Interviewer: How does a nanobody grip a surface where aromatic rings sit among charged side chains? That is the problem posed by this site on a bacterial polymerase beta nucleotidyltransferase domain-containing protein.

The target sequence is: MRYRQTVLEREDEFMVKQYAMKALKKLRELLVRNFPEYVDRVILYGSQIDGKSKDYSDYDILVILKKPYDWKLKNEIYDKTWEIDFEYDILTDIRLISDYELETVKGKQSFISDALERGIVL

The starting nanobody is: DVQLVESGGGVVQPGGSLRLSCVASGYTYGIRPMGWYRQAPGKEREKVAHILASGSISYADSAKGRFTISRDESKNTVYLQMNSLRPEDTAAYYCRARNLLNDRAYWGQGTLVTVSS

The two are predicted to dock like this:
């Protein structure tokens, strides 16, 4: 079900606020533009997919990177995501993982499985 | 683990001033970026101001010219000086920070600001 590009996936997108989905797709675009050698996939996951969170909401975002990354790059990516959140009036909670880390115990964490199996690829 | 604790909220007359503080404790090395958000009853949480890891500062339009964000790294504290307060500034104010060591974002519990006569 995770990689379905079907009617169900489009219905999930419609449950997320239309403005929020536009802002999240812009977030992906800007991350790829600013970090083209690193950003592979940007995945929306968690409770926001079905629109159930109404009081406060960080949009849970998994950014999958093509390469290992260091502390300096983490700073740059997180600063950029905060700039984008600020500019597009959205609140994201970004988690990073490299392709290599997906094959480790870090890739076995429940939020990784949730993102890969139930997430919306932006 | 990191805890963020806000303080400095209260009840103030329109035109008044308040200074909010947010103290980070725990494993605070690498705590960046940091910022202030607010949520009025029945509304979504909205941005107010932030200081990025780069040191870059930004303000929401509603805060520009009235609010000033600053940071004291020796105390792991971020401040929001709020001047010329208006009734529409009434909200719970939250501190947000990211810990780069564990890739976690943190929210404080909030401090209530009420602007009313």
């Amino acid at each position: 079900m995770r990689y379905r590009q079907t009617v169900l996936e489009r219905e999930d997108e419609f449950m997320v606020k239309q403005y929020a989905m536009k802002a999240l797709k812009k977030l992906r675009e800007l991350l790829v533009r600013n970090f083209p050698e690193y950003v592979d996939r940007v995945i929306l996951y968690g409770s926001q997919i079905d629109g159930k969170s109404k009081d406060y909401s960080d949009y849970d975002i998994l950014v999958i990177l093509k390469k290992p990354y260091d502390w300096k790059l983490k700073n740059e990516i997180y600063d950029k995501t905060w700039e984008i959140d600020f500019e597009y009036d959205i609140l994201t909670d970004i988690r990073l993982i490299s392709d290599y880390e997906l094959e480790t115990v870090k890739g076995k964490q429940s939020f990784i499985s949730d993102a890969l199996e139930r997430g919306i690829v932006l | 683990d990191v805890q963020l604790v806000e303080s400095g909220g209260g009840v103030v007359q329109p035109g008044g001033s308040l200074r909010l503080s947010c103290v980070a404790s725990g494993y605070t090395y690498g705590i960046r970026p940091m910022g202030w958000y607010r949520q009025a009853p029945g509304k979504e949480r909205e941005k107010v101001a932030h200081i990025l890891a780069s040191g870059s500062i930004s303000y929401a339009d509603s805060a520009k010219g009235r609010f000033t964000i600053s940071r004291d790294e020796s105390k792991n504290t971020v401040y929001l000086q709020m001047n010329s307060l208006r009734p529409e500034d009434t909200a719970a104010y939250y501190c947000r920070a990211r810990n780069l060591l564990n890739d976690r974002a943190y929210w404080g519990q909030g401090t209530l600001v009420t602007v009313s006569s």

Designer: It has to cover the rings while accommodating the charges around them. The structures and binding changes here are all computed, not measured. Numbering runs sequentially along each chain, with no antibody scheme, and the reference is the best design so far.

Interviewer: The first step is p.Leu52Val/p.Arg96Ala. Leu52, in CDR2, rests on target Asp79, Trp82 and Glu83. Arg96, in CDR3, pairs with target Asp58 and Asp85, lies against Trp82 and hydrogen-bonds to the Thr92 backbone. Is this a predicted upgrade?

Designer: No, it's a large downgrade, and no reliable binding mode emerges. Alanine cannot replace arginine's polar bonds and valine has less reach than leucine, but either mutation could be responsible.

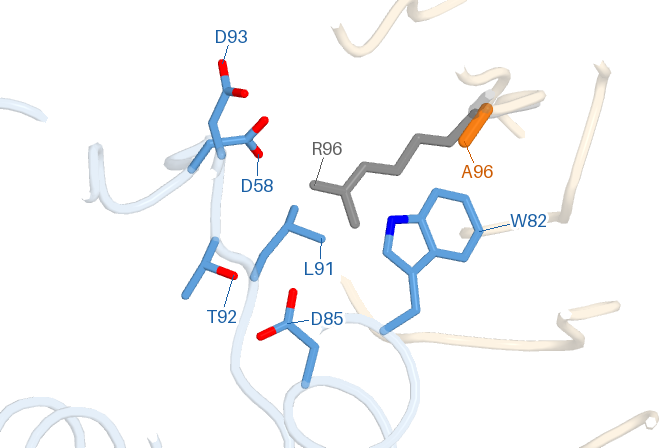
Binder p.Arg96Ala, laid onto the earlier design's pose near target Asp58, Trp82, Asp85 and Thr92, with the old side chain gray, the new one orange and target residues blue. The close-ups each come from a single predicted structure, whose polar contacts are dashed; the discussion ignores those that don't recur across predictions.

Interviewer: Does p.Leu52Lys/p.Asp103Ala improve predicted binding? Besides Leu52, it replaces CDR3's Asp103, which salt-bridges to target Lys74 and both touches and hydrogen-bonds to Tyr78.

Designer: No, it is predicted to bind far worse, with no dependable placement. Lysine might seem suited to the target's nearby acids, but the pair of mutations removes both a hydrophobic side chain and a salt bridge, and their effects can't be separated.

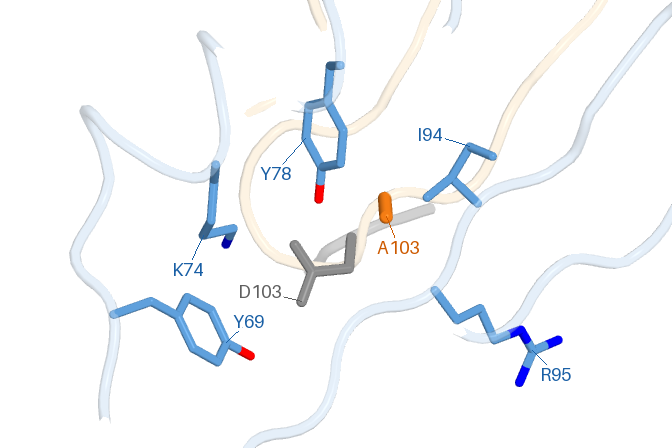
Binder p.Asp103Ala with target Lys74 and Tyr78.

Interviewer: Should p.Leu52Gln alone, changing that contact with target Asp79, Trp82 and Glu83, bind worse than the reference?

Designer: Yes, far worse in the prediction, and its position on the target is uncertain. This isolates residue 52. Glutamine is similar in size but polar, so leucine's branched, nonpolar shape probably matters despite the neighboring acids.

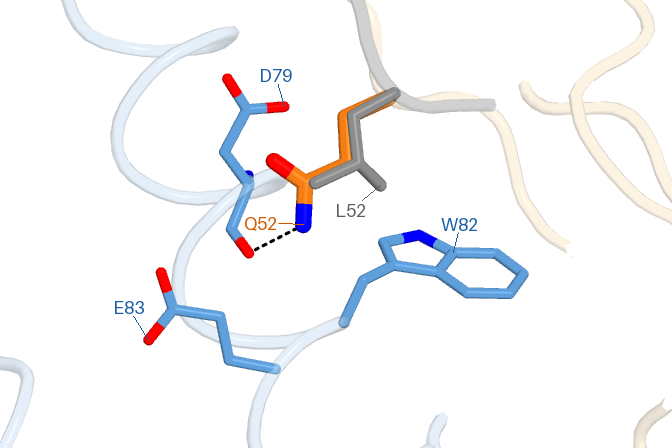
Binder p.Leu52Gln with target Asp79, Trp82 and Glu83.

Interviewer: Is p.Leu52Asn/p.Arg104Thr a predicted downgrade? Leu52 goes again, along with Arg104, whose positive charge sits close to target Arg95.

Designer: Yes, a large one, again without a trustworthy pose. Any relief of charge repulsion fails to rescue it. Losing leucine is the likely cause, given the glutamine result, though threonine isn't tested alone.

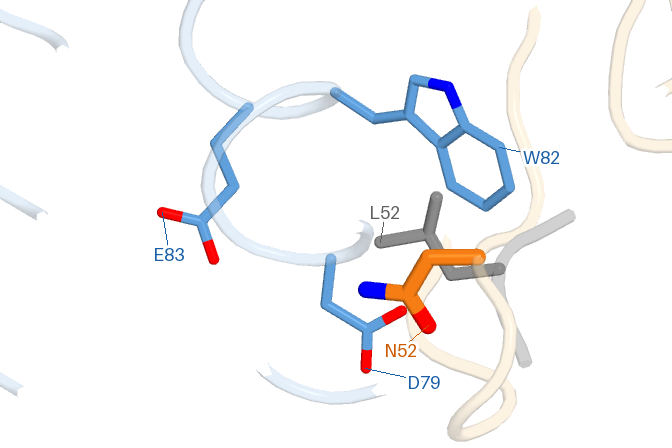
Binder p.Leu52Asn with target Asp79, Trp82 and Glu83.

Interviewer: In p.His50Ile/p.Asp103Met, the binder gives up a histidine lying against target Trp82 and Phe86, and the aspartate bonded to Lys74 and Tyr78. Is that a predicted upgrade?

Designer: No, it's a downgrade. Ile50 still touches both rings, and Met103 meets target Lys74, Tyr78, Ile94 and Leu96. But the salt bridge at 103 disappears, as do binder Arg98's bonds to target Asp93 and Ile94. The added packing may not repay those losses, though neither mutation is isolated.

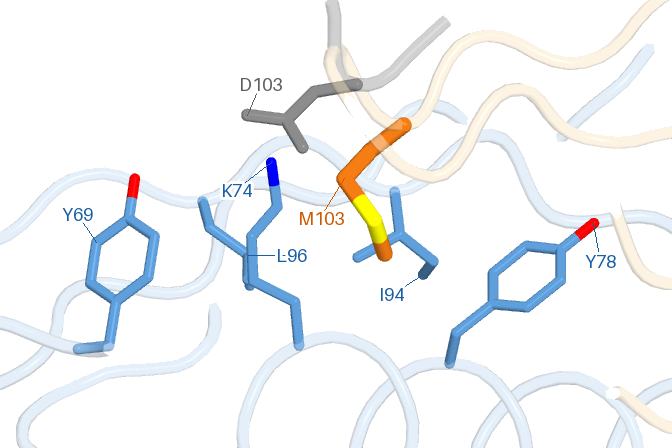
Binder p.Asp103Met with target Lys74, Tyr78, Ile94 and Leu96.

Interviewer: Binder Gly35 only grazes target Trp82. Does p.Gly35Phe raise predicted binding?

Designer: No, it falls sharply, and the complex has no convincing arrangement. Glycine may be leaving room for the target's tryptophan, room that a phenyl ring would occupy.

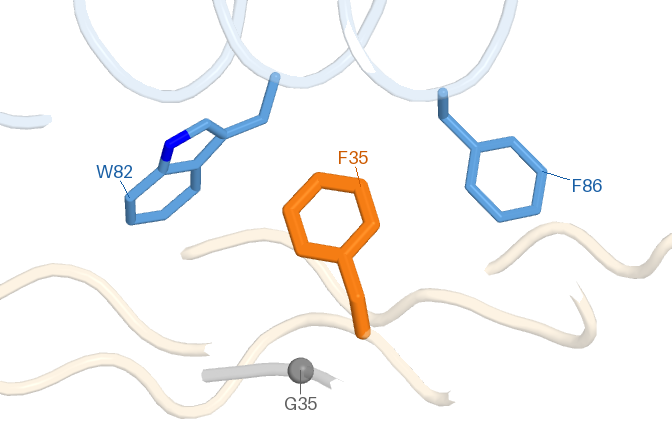
Binder p.Gly35Phe with target Trp82 and Phe86.

Interviewer: Pro33, in CDR1, sits against target Trp82. Should p.Pro33Gly bind worse?

Designer: Yes, it is expected to be far worse than the reference. Gly33 hardly reaches Trp82, and binder Arg98 loses its bonds to target Asp93 and Ile94, although new backbone hydrogen bonds appear elsewhere. Proline probably supplies both a nonpolar surface and loop stiffness.

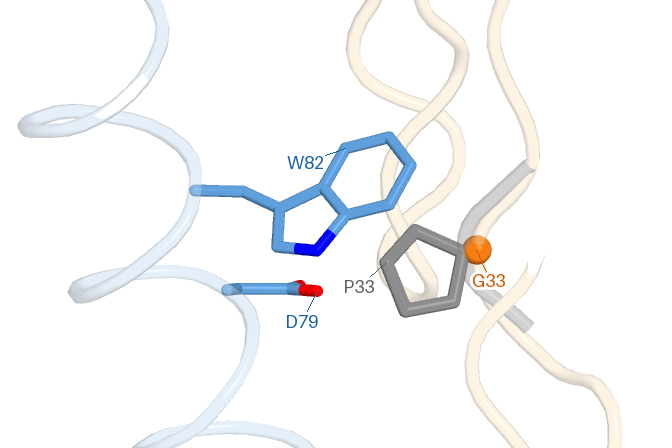
Binder p.Pro33Gly with target Asp79 and Trp82.

Interviewer: Binder Arg98 touches target Tyr78, pairs with Asp93 and hydrogen-bonds to the Ile94 backbone. Does p.Arg98Val count as a predicted downgrade?

Designer: No, an upgrade, and it becomes the reference. Val98 nestles against both Tyr78 and Trp82. Binder Pro33 also reaches target Tyr78, and binder Ile31 gains a backbone hydrogen bond to target Asn75, while binder Arg96 loses target Asp58. A compact hydrophobic group seems to suit these two rings well enough to outweigh the lost polar bonds.

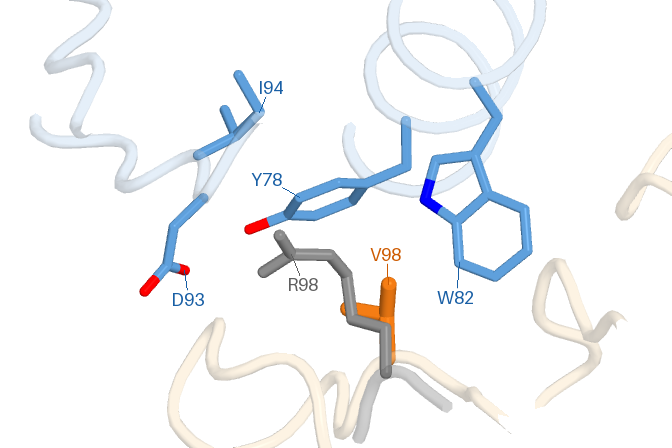
Binder p.Arg98Val with target Tyr78, Trp82, Asp93 and Ile94.

Interviewer: With Val98 carried forward, is p.Ala105Arg a predicted upgrade? The alanine just brushes target Asp93.

Designer: No, it's a downgrade. Arg105 presses against Asp93 without forming a salt bridge, and the contacts just gained by binder Ile31 and Pro33 vanish. The long side chain may shift the binder without earning a charge pair in return.

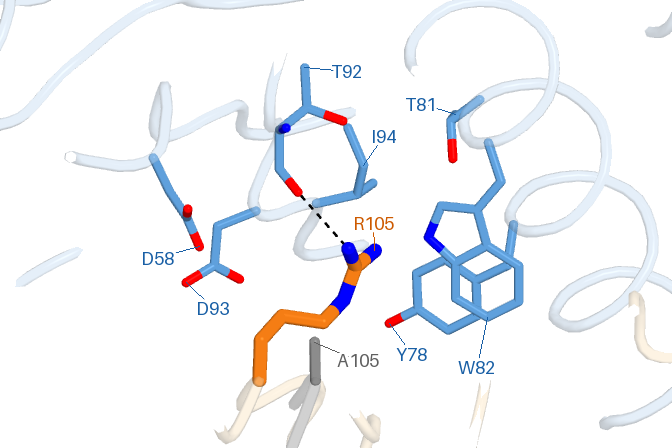
Binder p.Ala105Arg with target Asp58, Tyr78, Trp82 and Asp93.

Interviewer: Ser58, in CDR2, touches target Phe86. Does p.Ser58Ile make predicted binding stronger?

Designer: Yes, it goes up, so Ile58 joins Val98 in the reference. It covers target Glu83 as well as Phe86, and binder Ala60 and Leu101 gain contact with target Phe86 and Trp71, respectively. Some contacts go, including binder Leu52's with target Trp82 and binder Arg96's with target Asp85. Better burial of Phe86 plausibly explains the gain.

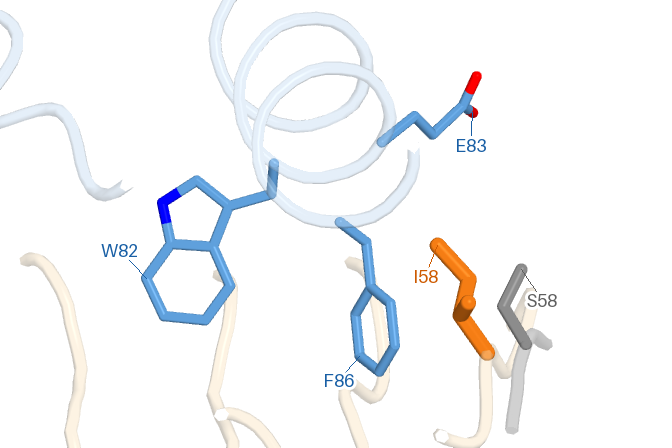
Binder p.Ser58Ile with target Trp82, Glu83 and Phe86.

Interviewer: Should p.Gly35Asp, at the glycine that skims target Trp82, bind worse than this reference?

Designer: Yes, the prediction is far worse, with no reliable pose. Burying a charge could be costly, but since phenylalanine also fares badly, lack of space is the simpler explanation for both.

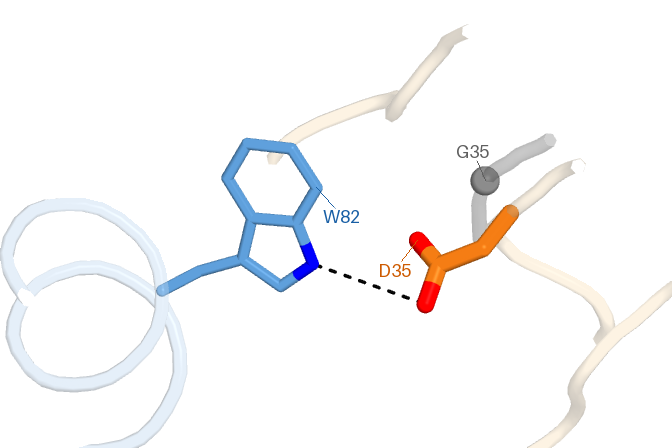
Binder p.Gly35Asp with target Trp82.

Interviewer: Next door, binder Met34 makes only glancing contact with target Trp82. Is p.Met34Leu a predicted downgrade?

Designer: Yes, a downgrade. Leu34 now rests on Trp82, and binder Arg32 engages target Asn75, Asp79 and Trp82. Yet binder Pro33, His50 and Arg96 all lose that tryptophan. The branched side chain may rearrange CDR1, trading away the established fit.

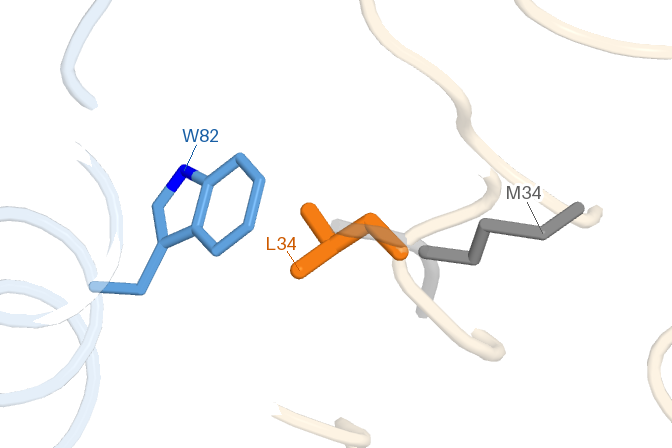
Binder p.Met34Leu with target Trp82.

Interviewer: Is p.Met34Ala, at the same lightly touching position, a predicted upgrade?

Designer: No, it's a sideways move, and Met34 stays. Alanine also makes little contact with target Trp82. Binder Leu100 and Leu101 lose target Trp71, and binder Asp103 loses its hydrogen bond to target Tyr78. The contacts don't explain why that costs so little.

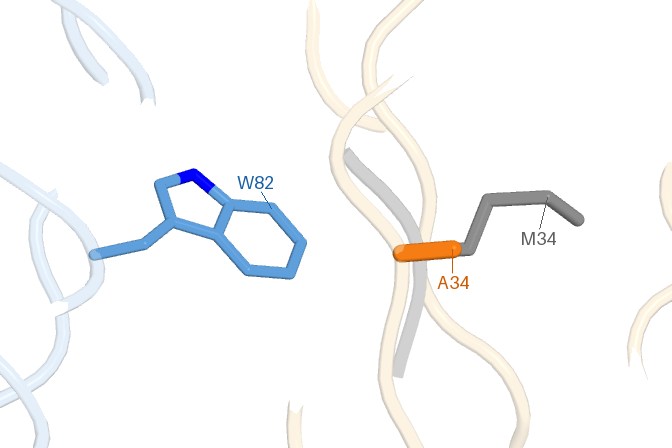
Binder p.Met34Ala with target Trp82.

Interviewer: Does p.Arg32Gly/p.Asp103Glu strengthen predicted binding? In the reference, Arg32 has no consistent partner. Asp103 bonds to target Lys74, Tyr78 and the Leu96 backbone, and touches Arg95.

Designer: Yes, it goes up, and both mutations enter the reference. Gly32 has no consistent partner either. Glu103 keeps the salt bridge and backbone bond, drops the Tyr78 hydrogen bond, and lies along target Lys74, Tyr78, Arg95 and Leu96. Binder Arg96 also pairs with target Asp93. The longer acid may fit better, but glycine could contribute by altering CDR1, so neither gets sole credit.

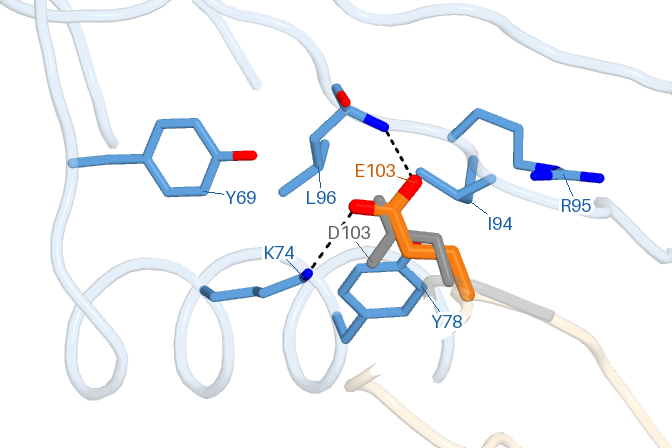
Binder p.Asp103Glu with target Lys74, Tyr78, Arg95 and Leu96.

Interviewer: Should p.Glu103Trp bind worse? It replaces that glutamate, with its bonds to target Lys74 and Leu96.

Designer: Yes, it is predicted to be far worse than the reference. Trp103 touches Lys74 and Tyr78 and makes a backbone hydrogen bond to the latter, but both of glutamate's bonds are gone. Binder Leu100 also loses its bond to target Lys74, and binder Arg96 its pairing with target Asp93. Missing charge and added bulk probably both hurt.

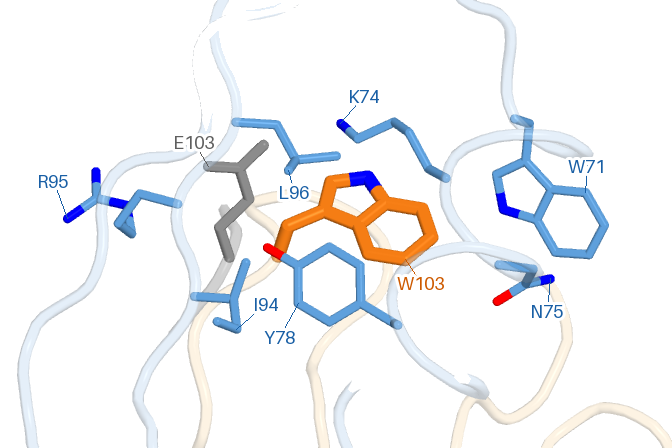
Binder p.Glu103Trp with target Lys74, Tyr78, Arg95 and Leu96.

Interviewer: Binder Tyr59 scarcely meets target Phe86. Is p.Tyr59Val a predicted downgrade?

Designer: No, essentially a lateral move, so Tyr59 stays. Valine is just as peripheral, which suggests this side chain contributes little to the interface.

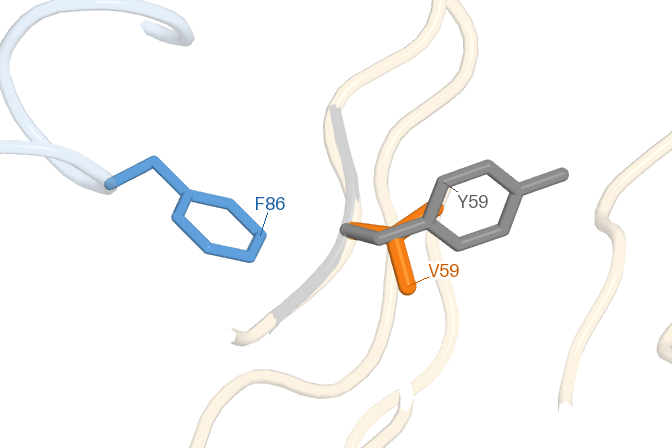
Binder p.Tyr59Val with target Phe86.

Interviewer: Which design is best overall?

Designer: The one carrying p.Arg32Gly/p.Ser58Ile/p.Arg98Val/p.Asp103Glu. It is predicted to bind far better than the start, with a confidently modelled interface.

Its sequence is: DVQLVESGGGVVQPGGSLRLSCVASGYTYGIGPMGWYRQAPGKEREKVAHILASGSIIYADSAKGRFTISRDESKNTVYLQMNSLRPEDTAAYYCRAVNLLNERAYWGQGTLVTVSS

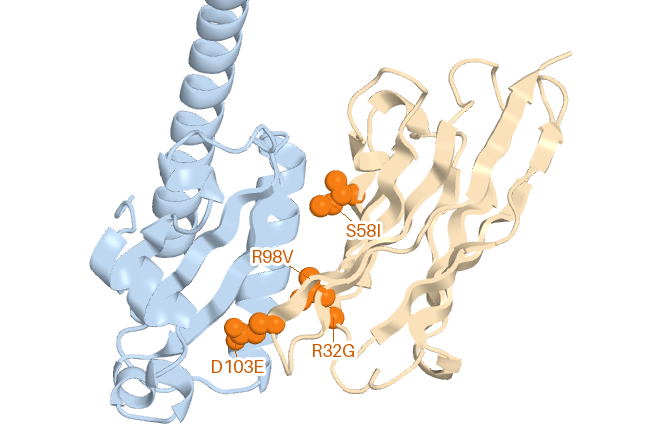
The whole final complex, with the target pale blue, the binder pale orange and side chains that differ from the start as orange spheres.

Interviewer: What does this target want from a binder?

Designer: The predictions favor compact nonpolar side chains over its helical aromatics: binder Val98 against Tyr78 and Trp82, Pro33 against Trp82, and Ile58 against Phe86. They also favor keeping binder Leu52, beside target Asp79, and an acid at binder position 103 facing target Lys74.

Other contacts persist in the best model, though no single mutation tests them. Binder His50 touches target Trp82 and Phe86, Leu100 spans target Trp71 to Tyr78, and Tyr37 and Trp107 cover target Leu91. Binder Lys47 and Arg96 pair with target Asp89 and Asp93, respectively.

The predictions argue against adding a side chain at binder Gly35, making position 52 polar, removing Pro33's ring, or introducing leucine at 34, tryptophan at 103 or arginine at 105. Overall, they favor a close fit around the target's rings, with charges placed where they actually find a partner.